# Side-chain swaps in an antibody Fv against a MIP18 family-like domain-containing protein

The target was a MIP18 family-like domain-containing protein.

Target sequence: MIEELSEENVRKILSVVKHPAIDRSLLDLGILKKITVEESRVIITLALPFSGIPKQIEDYLAHSVREPIKNLGYEVEVKTTVMNQEELQKFLAMEKEAWGI

Starting Fv: VH: EVQLVQSGAEVKKPGESLKISCKGSGYTFTSYYIGWVRQMPGKGLEWMGIIDTDDSDTRYSPSFQGQVTISADKSITTAYLQWSSLKASDTAMYYCARTDSKDLVPSFDLWGQGTLVTVSS VL: DIVMTQTPLSSPVTLGQPASISCRSSQSLLRLFRKETLSWLQQRPGQPPRLLIYEVSKRASGVPDRFSGSGAGTDFTLKISRVEAEDVGVYYCMQGARYPFTFGGGTKVEIK

A model of the two together, with the target as the first chain:
Amino acid sequence: MIEELSEENVRKILSVVKHPAIDRSLLDLGILKKITVEESRVIITLALPFSGIPKQIEDYLAHSVREPIKNLGYEVEVKTTVMNQEELQKFLAMEKEAWGI
Amino acid sequence: EVQLVQSGAEVKKPGESLKISCKGSGYTFTSYYIGWVRQMPGKGLEWMGIIDTDDSDTRYSPSFQGQVTISADKSITTAYLQWSSLKASDTAMYYCARTDSKDLVPSFDLWGQGTLVTVSS
Amino acid sequence: DIVMTQTPLSSPVTLGQPASISCRSSQSLLRLFRKETLSWLQQRPGQPPRLLIYEVSKRASGVPDRFSGSGAGTDFTLKISRVEAEDVGVYYCMQGARYPFTFGGGTKVEIK
Repeated sequence: MIEELSEENVRKILSVVKHPAIDRSLLDLGILKKITVEESRVIITLALPFSGIPKQIEDYLAHSVREPIKNLGYEVEVKTTVMNQEELQKFLAMEKEAWGI
Repeated sequence: EVQLVQSGAEVKKPGESLKISCKGSGYTFTSYYIGWVRQMPGKGLEWMGIIDTDDSDTRYSPSFQGQVTISADKSITTAYLQWSSLKASDTAMYYCARTDSKDLVPSFDLWGQGTLVTVSS
Repeated sequence: DIVMTQTPLSSPVTLGQPASISCRSSQSLLRLFRKETLSWLQQRPGQPPRLLIYEVSKRASGVPDRFSGSGAGTDFTLKISRVEAEDVGVYYCMQGARYPFTFGGGTKVEIK
């Protein structure tokens, strides 16, 4: 890659990555919490709504954000954390709206 | 044909070690996680933990963390549950069960026949 | 931990009549993936558990259509439309929404 990748460019690329069941992007849901761009490496932090998320789900989410950036030739590290209370309430509200509960 | 076959019943004394096995056959072993479930005599089911058979990532129920070791050997398609020092309270039936690693909702669609472990003086 | 509460503890049923088993979770089982991670298991006397229902209402392979599951959120139901002799056993609900996975206490179905 001749052109350096920026945090803004990564965020734009990932803005179309949607949750598999909620018609919202991972960015809108607050799952895509932080992006750090280094020379040839991107660090993506995912915020999960609770601890104890099954590994299948963690791996699925990590794959969905890793692959678009990896396909551009960058190394990608995916980290996970747990949502704080404010983030969680926003997430739960969007989840409830999407599922009509 | 597609099955989980567990090792045979065990009669042990307190303080002895034990390693029981769960062999998967008829399917791609590394495409499934293996969970272990305890059923004490006359009681219900308790989830003990689960292992990703491909990379050995293991998650334990807090009630069993540090009490047992879950492991797998993918070269012989076998998962294990082991104790370093058995107690009389470990007397129970132990089941293994699989869940597809790609399924976003764990189902545990296949169960082993069970291994009865009896620990008494 | 998510506590799963089953009622009744015992369900004696006349052969050919319906049975209904309730399972309530201490927390919503709705997940990131719009699917409640609620399963129903059957354990016949002297046998290992067998998957009956997954994702609240989907029957596992080989499970007769007299078994049906329903519910949402925290309240779930397993129904057997016409109990047969082979349905005798203990039924468990199980949540797979977060670790540790947890089971209900079980409901014994028996012929009276």

Every structure and binding outcome described here was computed, and none was measured.

## Position 33 of CDR-L1 and CDR-H1

With L:F33L, predicted binding improved. (H: and L: mark the binder's heavy and light chains, target residues have no prefix, and each chain is numbered sequentially.) L:Phe33 had rested against His19, Pro20 and Ile57, whereas the leucine kept only Ile57. Meanwhile, H:Leu104 reached Ile57 and H:Pro106 reached Pro54, suggesting that the smaller side chain let CDR-H3 settle closer. This variant became the working design.

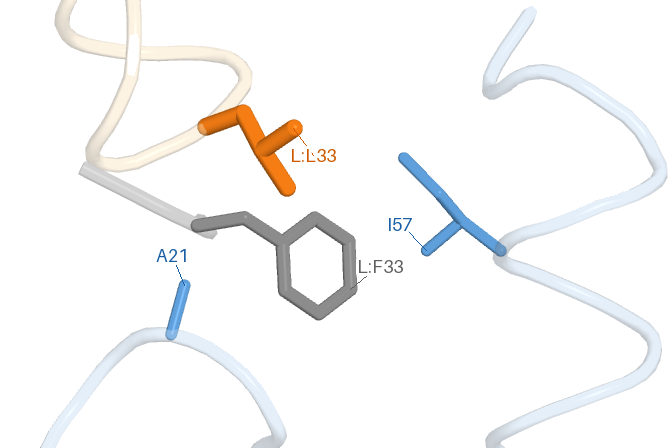
L:F33L near Ala21 and Ile57, with the old binder laid onto the new pose, the old side chain gray, the new one orange and target residues blue. Here and below, any dashes link polar atoms that lie close in one sampled model; the description keeps to bonds found in a majority of the models.

Per the model, H:Y33F probably enhanced recognition of the target, and it was carried forward. Both rings lay against Lys55 and Gln56, but removing the hydroxyl removed a hydrogen bond to Asp59. That bond may not have repaid the cost of stripping water from its partners, although the contacts alone did not explain the gain.

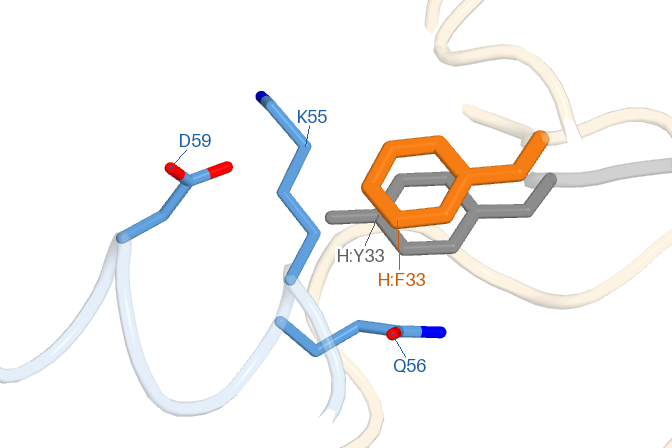
H:Y33F beside Lys55, Gln56 and Asp59.

## CDR-H3 and the CDR1 loops

The H:D103Q variant's predicted affinity seemed lower than that of the working design. Aspartate and glutamine alike only grazed Gln56. Elsewhere, H:Leu104 parted from Gln56 and L:Leu32 from Phe50, though neither loss was necessarily the cause. The aspartate stayed.

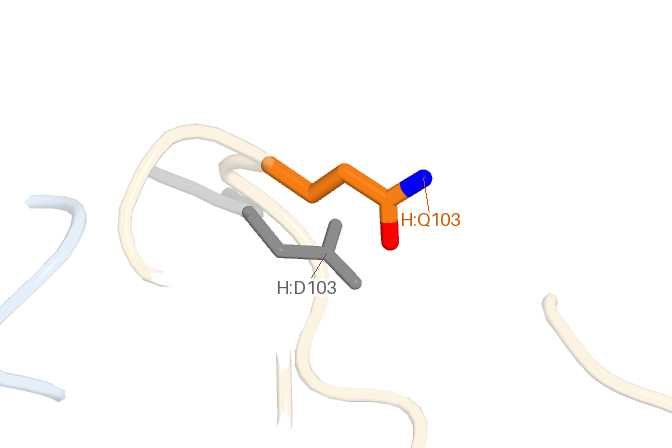
H:D103Q, with no target residue near enough to draw.

For H:F33P/L:L30I, the computed verdict was a severely impaired binder. H:Phe33 had lain against Lys55 and Gln56, and L:Leu30 against Trp99, but the variant could not be placed reliably on the target. Proline restricts the backbone and may have distorted CDR-H1, yet this step could not separate the two swaps. Both were dropped.

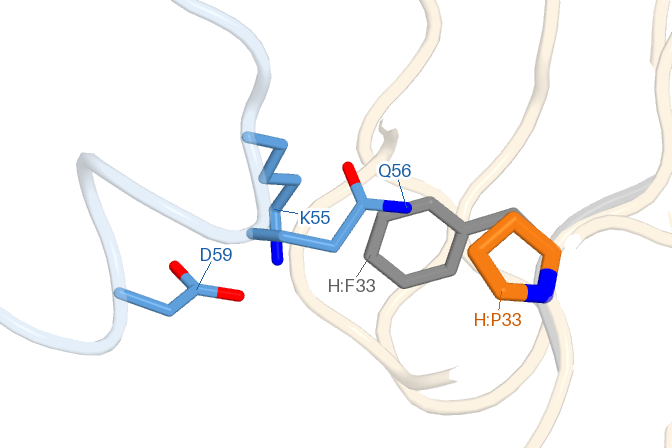
H:F33P laid onto the earlier design's pose, beside Lys55, Gln56 and Asp59.

In silico, the H:S101H variant's affinity declined sharply relative to the working design. Histidine, like serine, hardly met Gln56. L:Arg34 gained contact with Ala21, while H:Arg59 lost its packing against Lys55 and H:Leu104 left Gln56. The bulkier ring perhaps disturbed the loop, but these modest shifts did not account for so large a decline.

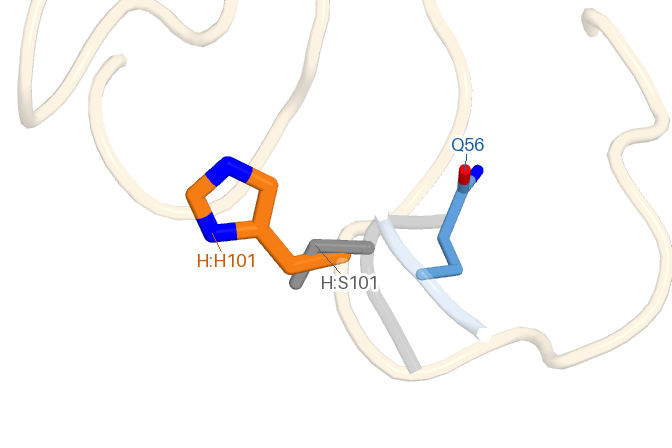
H:S101H next to Gln56.

Carrying H:K102H, the binder formed a modelled interaction weaker than that of the working design. The lysine had only brushed Gln56, and the histidine found no consistent partner. Loss of positive charge or a change in loop shape could have mattered, as there was little direct contact to lose.

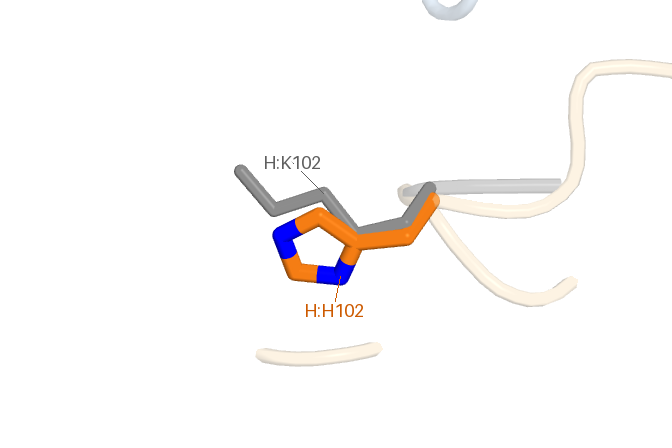
H:K102H, with no target residue within drawing distance.

With L:L33F, predicted binding weakened greatly. Restoring phenylalanine, now alongside H:Phe33, replaced a leucine seated on Ile57 and left the complex without a dependable arrangement. The result agreed with the first step in favoring the smaller aliphatic side chain here.

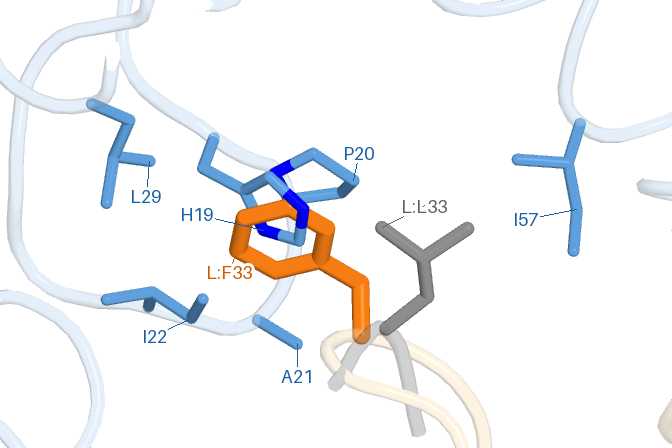
L:L33F laid onto the earlier design's pose, among His19, Pro20, Ala21, Ile22, Leu29 and Ile57.

Per the model, H:D103Y probably impaired recognition severely. The aspartate had been at the fringe of Gln56, and the tyrosine variant gave no structure certain enough to read contacts from. Since both replacements at this position fared worse, the short acidic side chain may have served the loop's shape or charge balance. The working design remained unchanged.

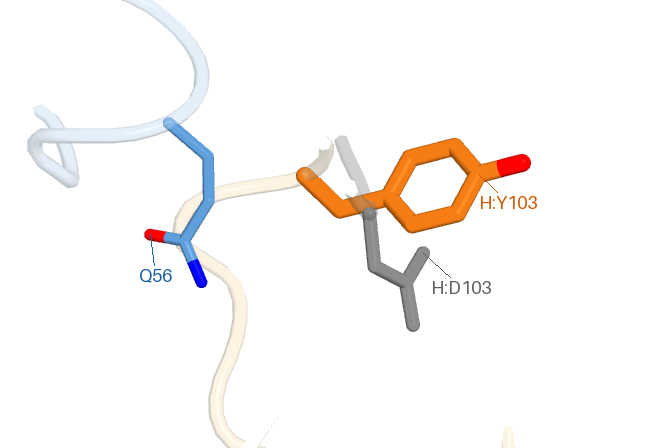
H:D103Y laid onto the earlier design's pose, near Gln56.

## Around the target's Phe50 to Ile57 segment

The L:R31N/L:R98Q variant's predicted affinity appeared higher than that of the working design, and both swaps were kept. Position L:31 traded a faint contact with Trp99 for one with Ile57, while L:Gln98 leaned on Phe50 as the arginine had. Elsewhere, H:Thr99 gained a hydrogen bond to Gln56, L:Leu33 met Tyr60, and L:Arg34 met Ala21.

Shorter, neutral side chains may have allowed better seating, though neither swap could be credited alone. The contacts of H:Leu104 with Gln56 and L:Leu32 with Phe50 disappeared, just as with H:D103Q, so their loss was a poor guide to outcome.

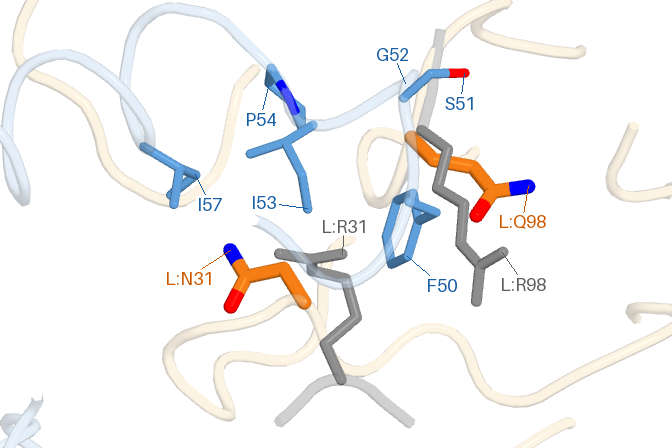
L:R31N/L:R98Q with Phe50, Ser51, Gly52, Ile53, Pro54 and Ile57.

For H:F33D, the computed verdict was a roughly equivalent binder. Ring packing against Lys55 and Gln56 gave way to a hydrogen bond with Gln56. That glutamine lost its bonds to H:Thr99 and the H:Asp100 backbone, and H:Pro106 left Pro54. The new polar contact may have offset these losses, so an aromatic ring was apparently not essential. The working design retained phenylalanine.

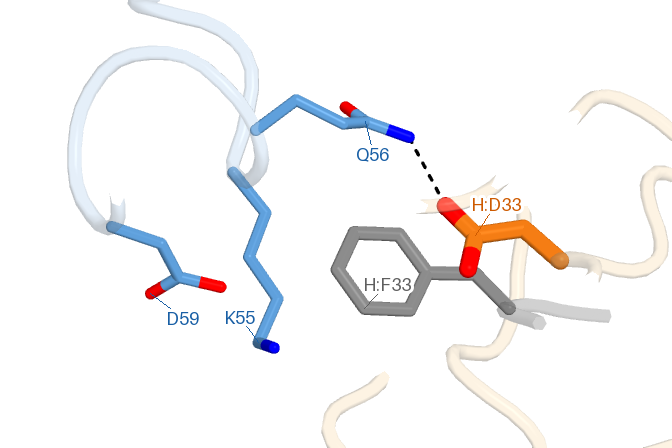
H:F33D beside Lys55, Gln56 and Asp59.

## CDR-L1 at Glu95 and Trp99

In silico, the L:R34P variant's affinity fell below that of the working design. Arginine had packed against Ala21, Ile22 and Trp99 and formed a salt bridge with Glu95, whereas proline kept only Ala21 and Trp99. Gln56 also lost H:Thr99 and H:Pro106 while regaining H:Leu104. The site seemed to suit arginine's combination of a long aliphatic stem and a charged tip, and the swap was discarded.

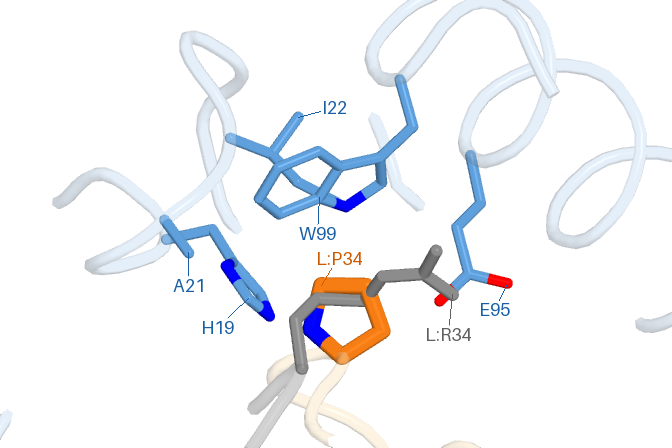
L:R34P among His19, Ala21, Ile22, Glu95 and Trp99.

## The CDR3 loops and CDR-H2 along Gly52 to Tyr60

Carrying H:D100N/L:F101M, the binder formed a predicted interaction that about matched that of the working design. H:Asn100 preserved the hydrogen bond to Gln56, plausibly because it ran through the backbone. L:Met101 only skimmed Pro54, where phenylalanine had packed, and the packing of H:Arg59 on Lys55 and H:Pro106 on Pro54 lapsed. The pair was tolerated but not adopted.

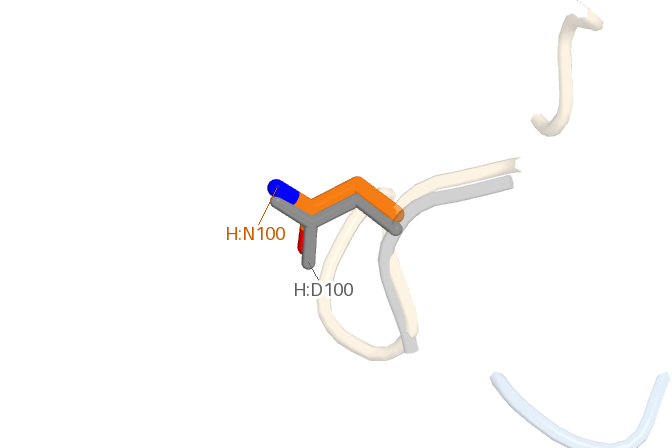
H:D100N, with no target residue close enough to appear.

With L:Y99F, modelled binding weakened drastically. Tyrosine had covered Gly52, Ile53 and Pro54 and hydrogen-bonded to the Lys55 backbone. Phenylalanine retained only a backbone-to-backbone bond with Gly52. H:Thr99 and H:Asp100 also lost their bonds to Gln56, and H:Pro106 left Pro54.

A new bond from H:Arg59 to the Ile53 backbone and contact between L:Gln98 and Gly52 evidently did not compensate. Unlike the hydroxyl removed at H:33, this one appeared to anchor both its own ring and the neighboring loop.

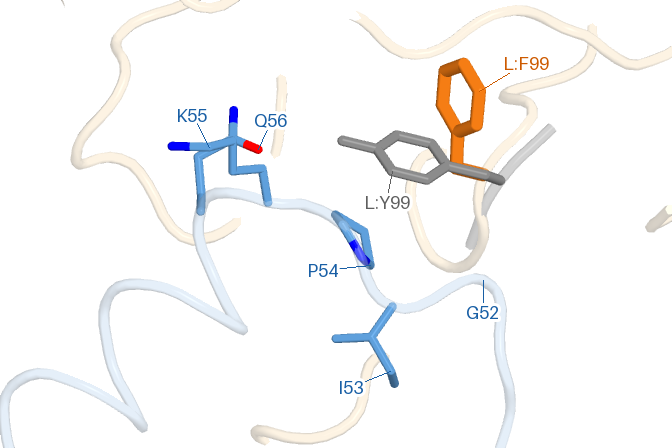
L:Y99F alongside Gly52, Ile53, Pro54, Lys55 and Gln56.

Per the model, L:G96A probably left recognition intact. Both glycine and alanine made only marginal contact with Pro54, while H:Pro106 again slipped away from that residue. The added methyl group offered no evident benefit, and glycine stayed.

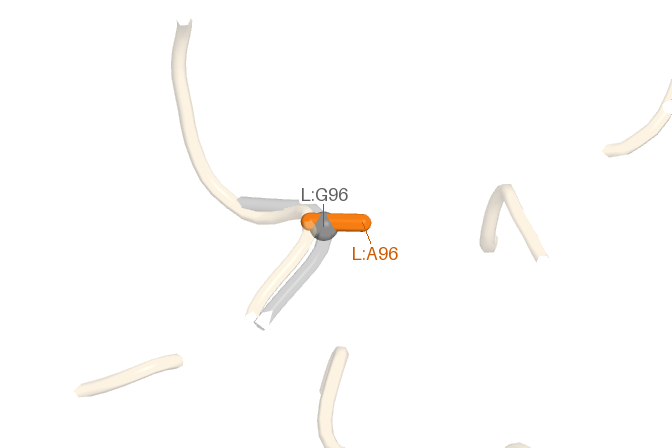
L:G96A, with no target residue in drawing range.

The H:R59L/H:L104V variant's predicted affinity seemed far lower than that of the working design. H:Arg59 had lain along Lys55 and formed a salt bridge with Glu58, but leucine made no lasting contact. H:Val104 kept Tyr60 and lost Ile57, and H:Thr99 lost its bond to Gln56. A new salt bridge from H:Asp57 to Lys55 and packing of L:Asn31 on Ile57 did not rescue the variant. Lost charge pairing, shorter hydrophobic reach or both could have been responsible, and neither swap was kept.

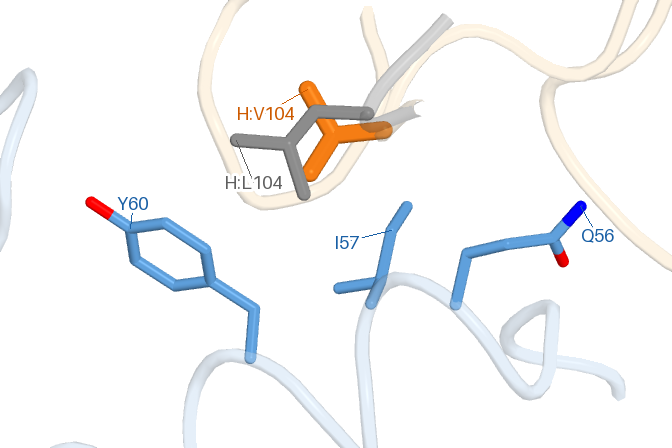
H:L104V near Gln56, Ile57 and Tyr60.

## The interface as a whole

The best design combined H:Y33F with L:R31N/L:F33L/L:R98Q. It was predicted to bind far better than the starting Fv, through a confidently modelled interface.

Its sequence: VH: EVQLVQSGAEVKKPGESLKISCKGSGYTFTSYFIGWVRQMPGKGLEWMGIIDTDDSDTRYSPSFQGQVTISADKSITTAYLQWSSLKASDTAMYYCARTDSKDLVPSFDLWGQGTLVTVSS VL: DIVMTQTPLSSPVTLGQPASISCRSSQSLLNLLRKETLSWLQQRPGQPPRLLIYEVSKRASGVPDRFSGSGAGTDFTLKISRVEAEDVGVYYCMQGAQYPFTFGGGTKVEIK

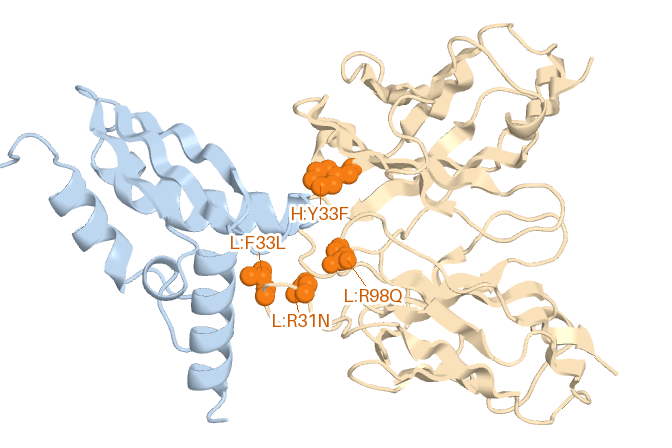
The whole final complex, with the target pale blue, the binder pale orange and side chains that differ from the start as orange spheres.

The predictions favored a binder that gripped Gly52 to Tyr60 with both chains. The clearest requirement was tyrosine at L:99, with its ring over Gly52 to Pro54 and its hydroxyl on the Lys55 backbone. H:Asp52 and H:Asp55 paired with Lys55, and H:Thr99 bonded to Gln56, although none of the three was varied. Positive charge at H:59 for Glu58 and leucine at H:104 for Ile57 and Tyr60 were supported only jointly. At H:33, phenylalanine outperformed tyrosine, and aspartate did about as well as phenylalanine.

Elsewhere on the light chain, the predictions favored leucine at L:33, in the patch formed by His19, Pro20, Ile57 and Tyr60, and arginine at L:34, reaching Glu95 and Trp99. Neutral amides were preferred to arginines at L:31 and L:98, taken as a pair. The predictions argued against phenylalanine at L:33 or L:99, proline at L:34 and possibly H:33, and every swap tried at H:101 to H:103, where the original residues mattered despite scarcely meeting the target.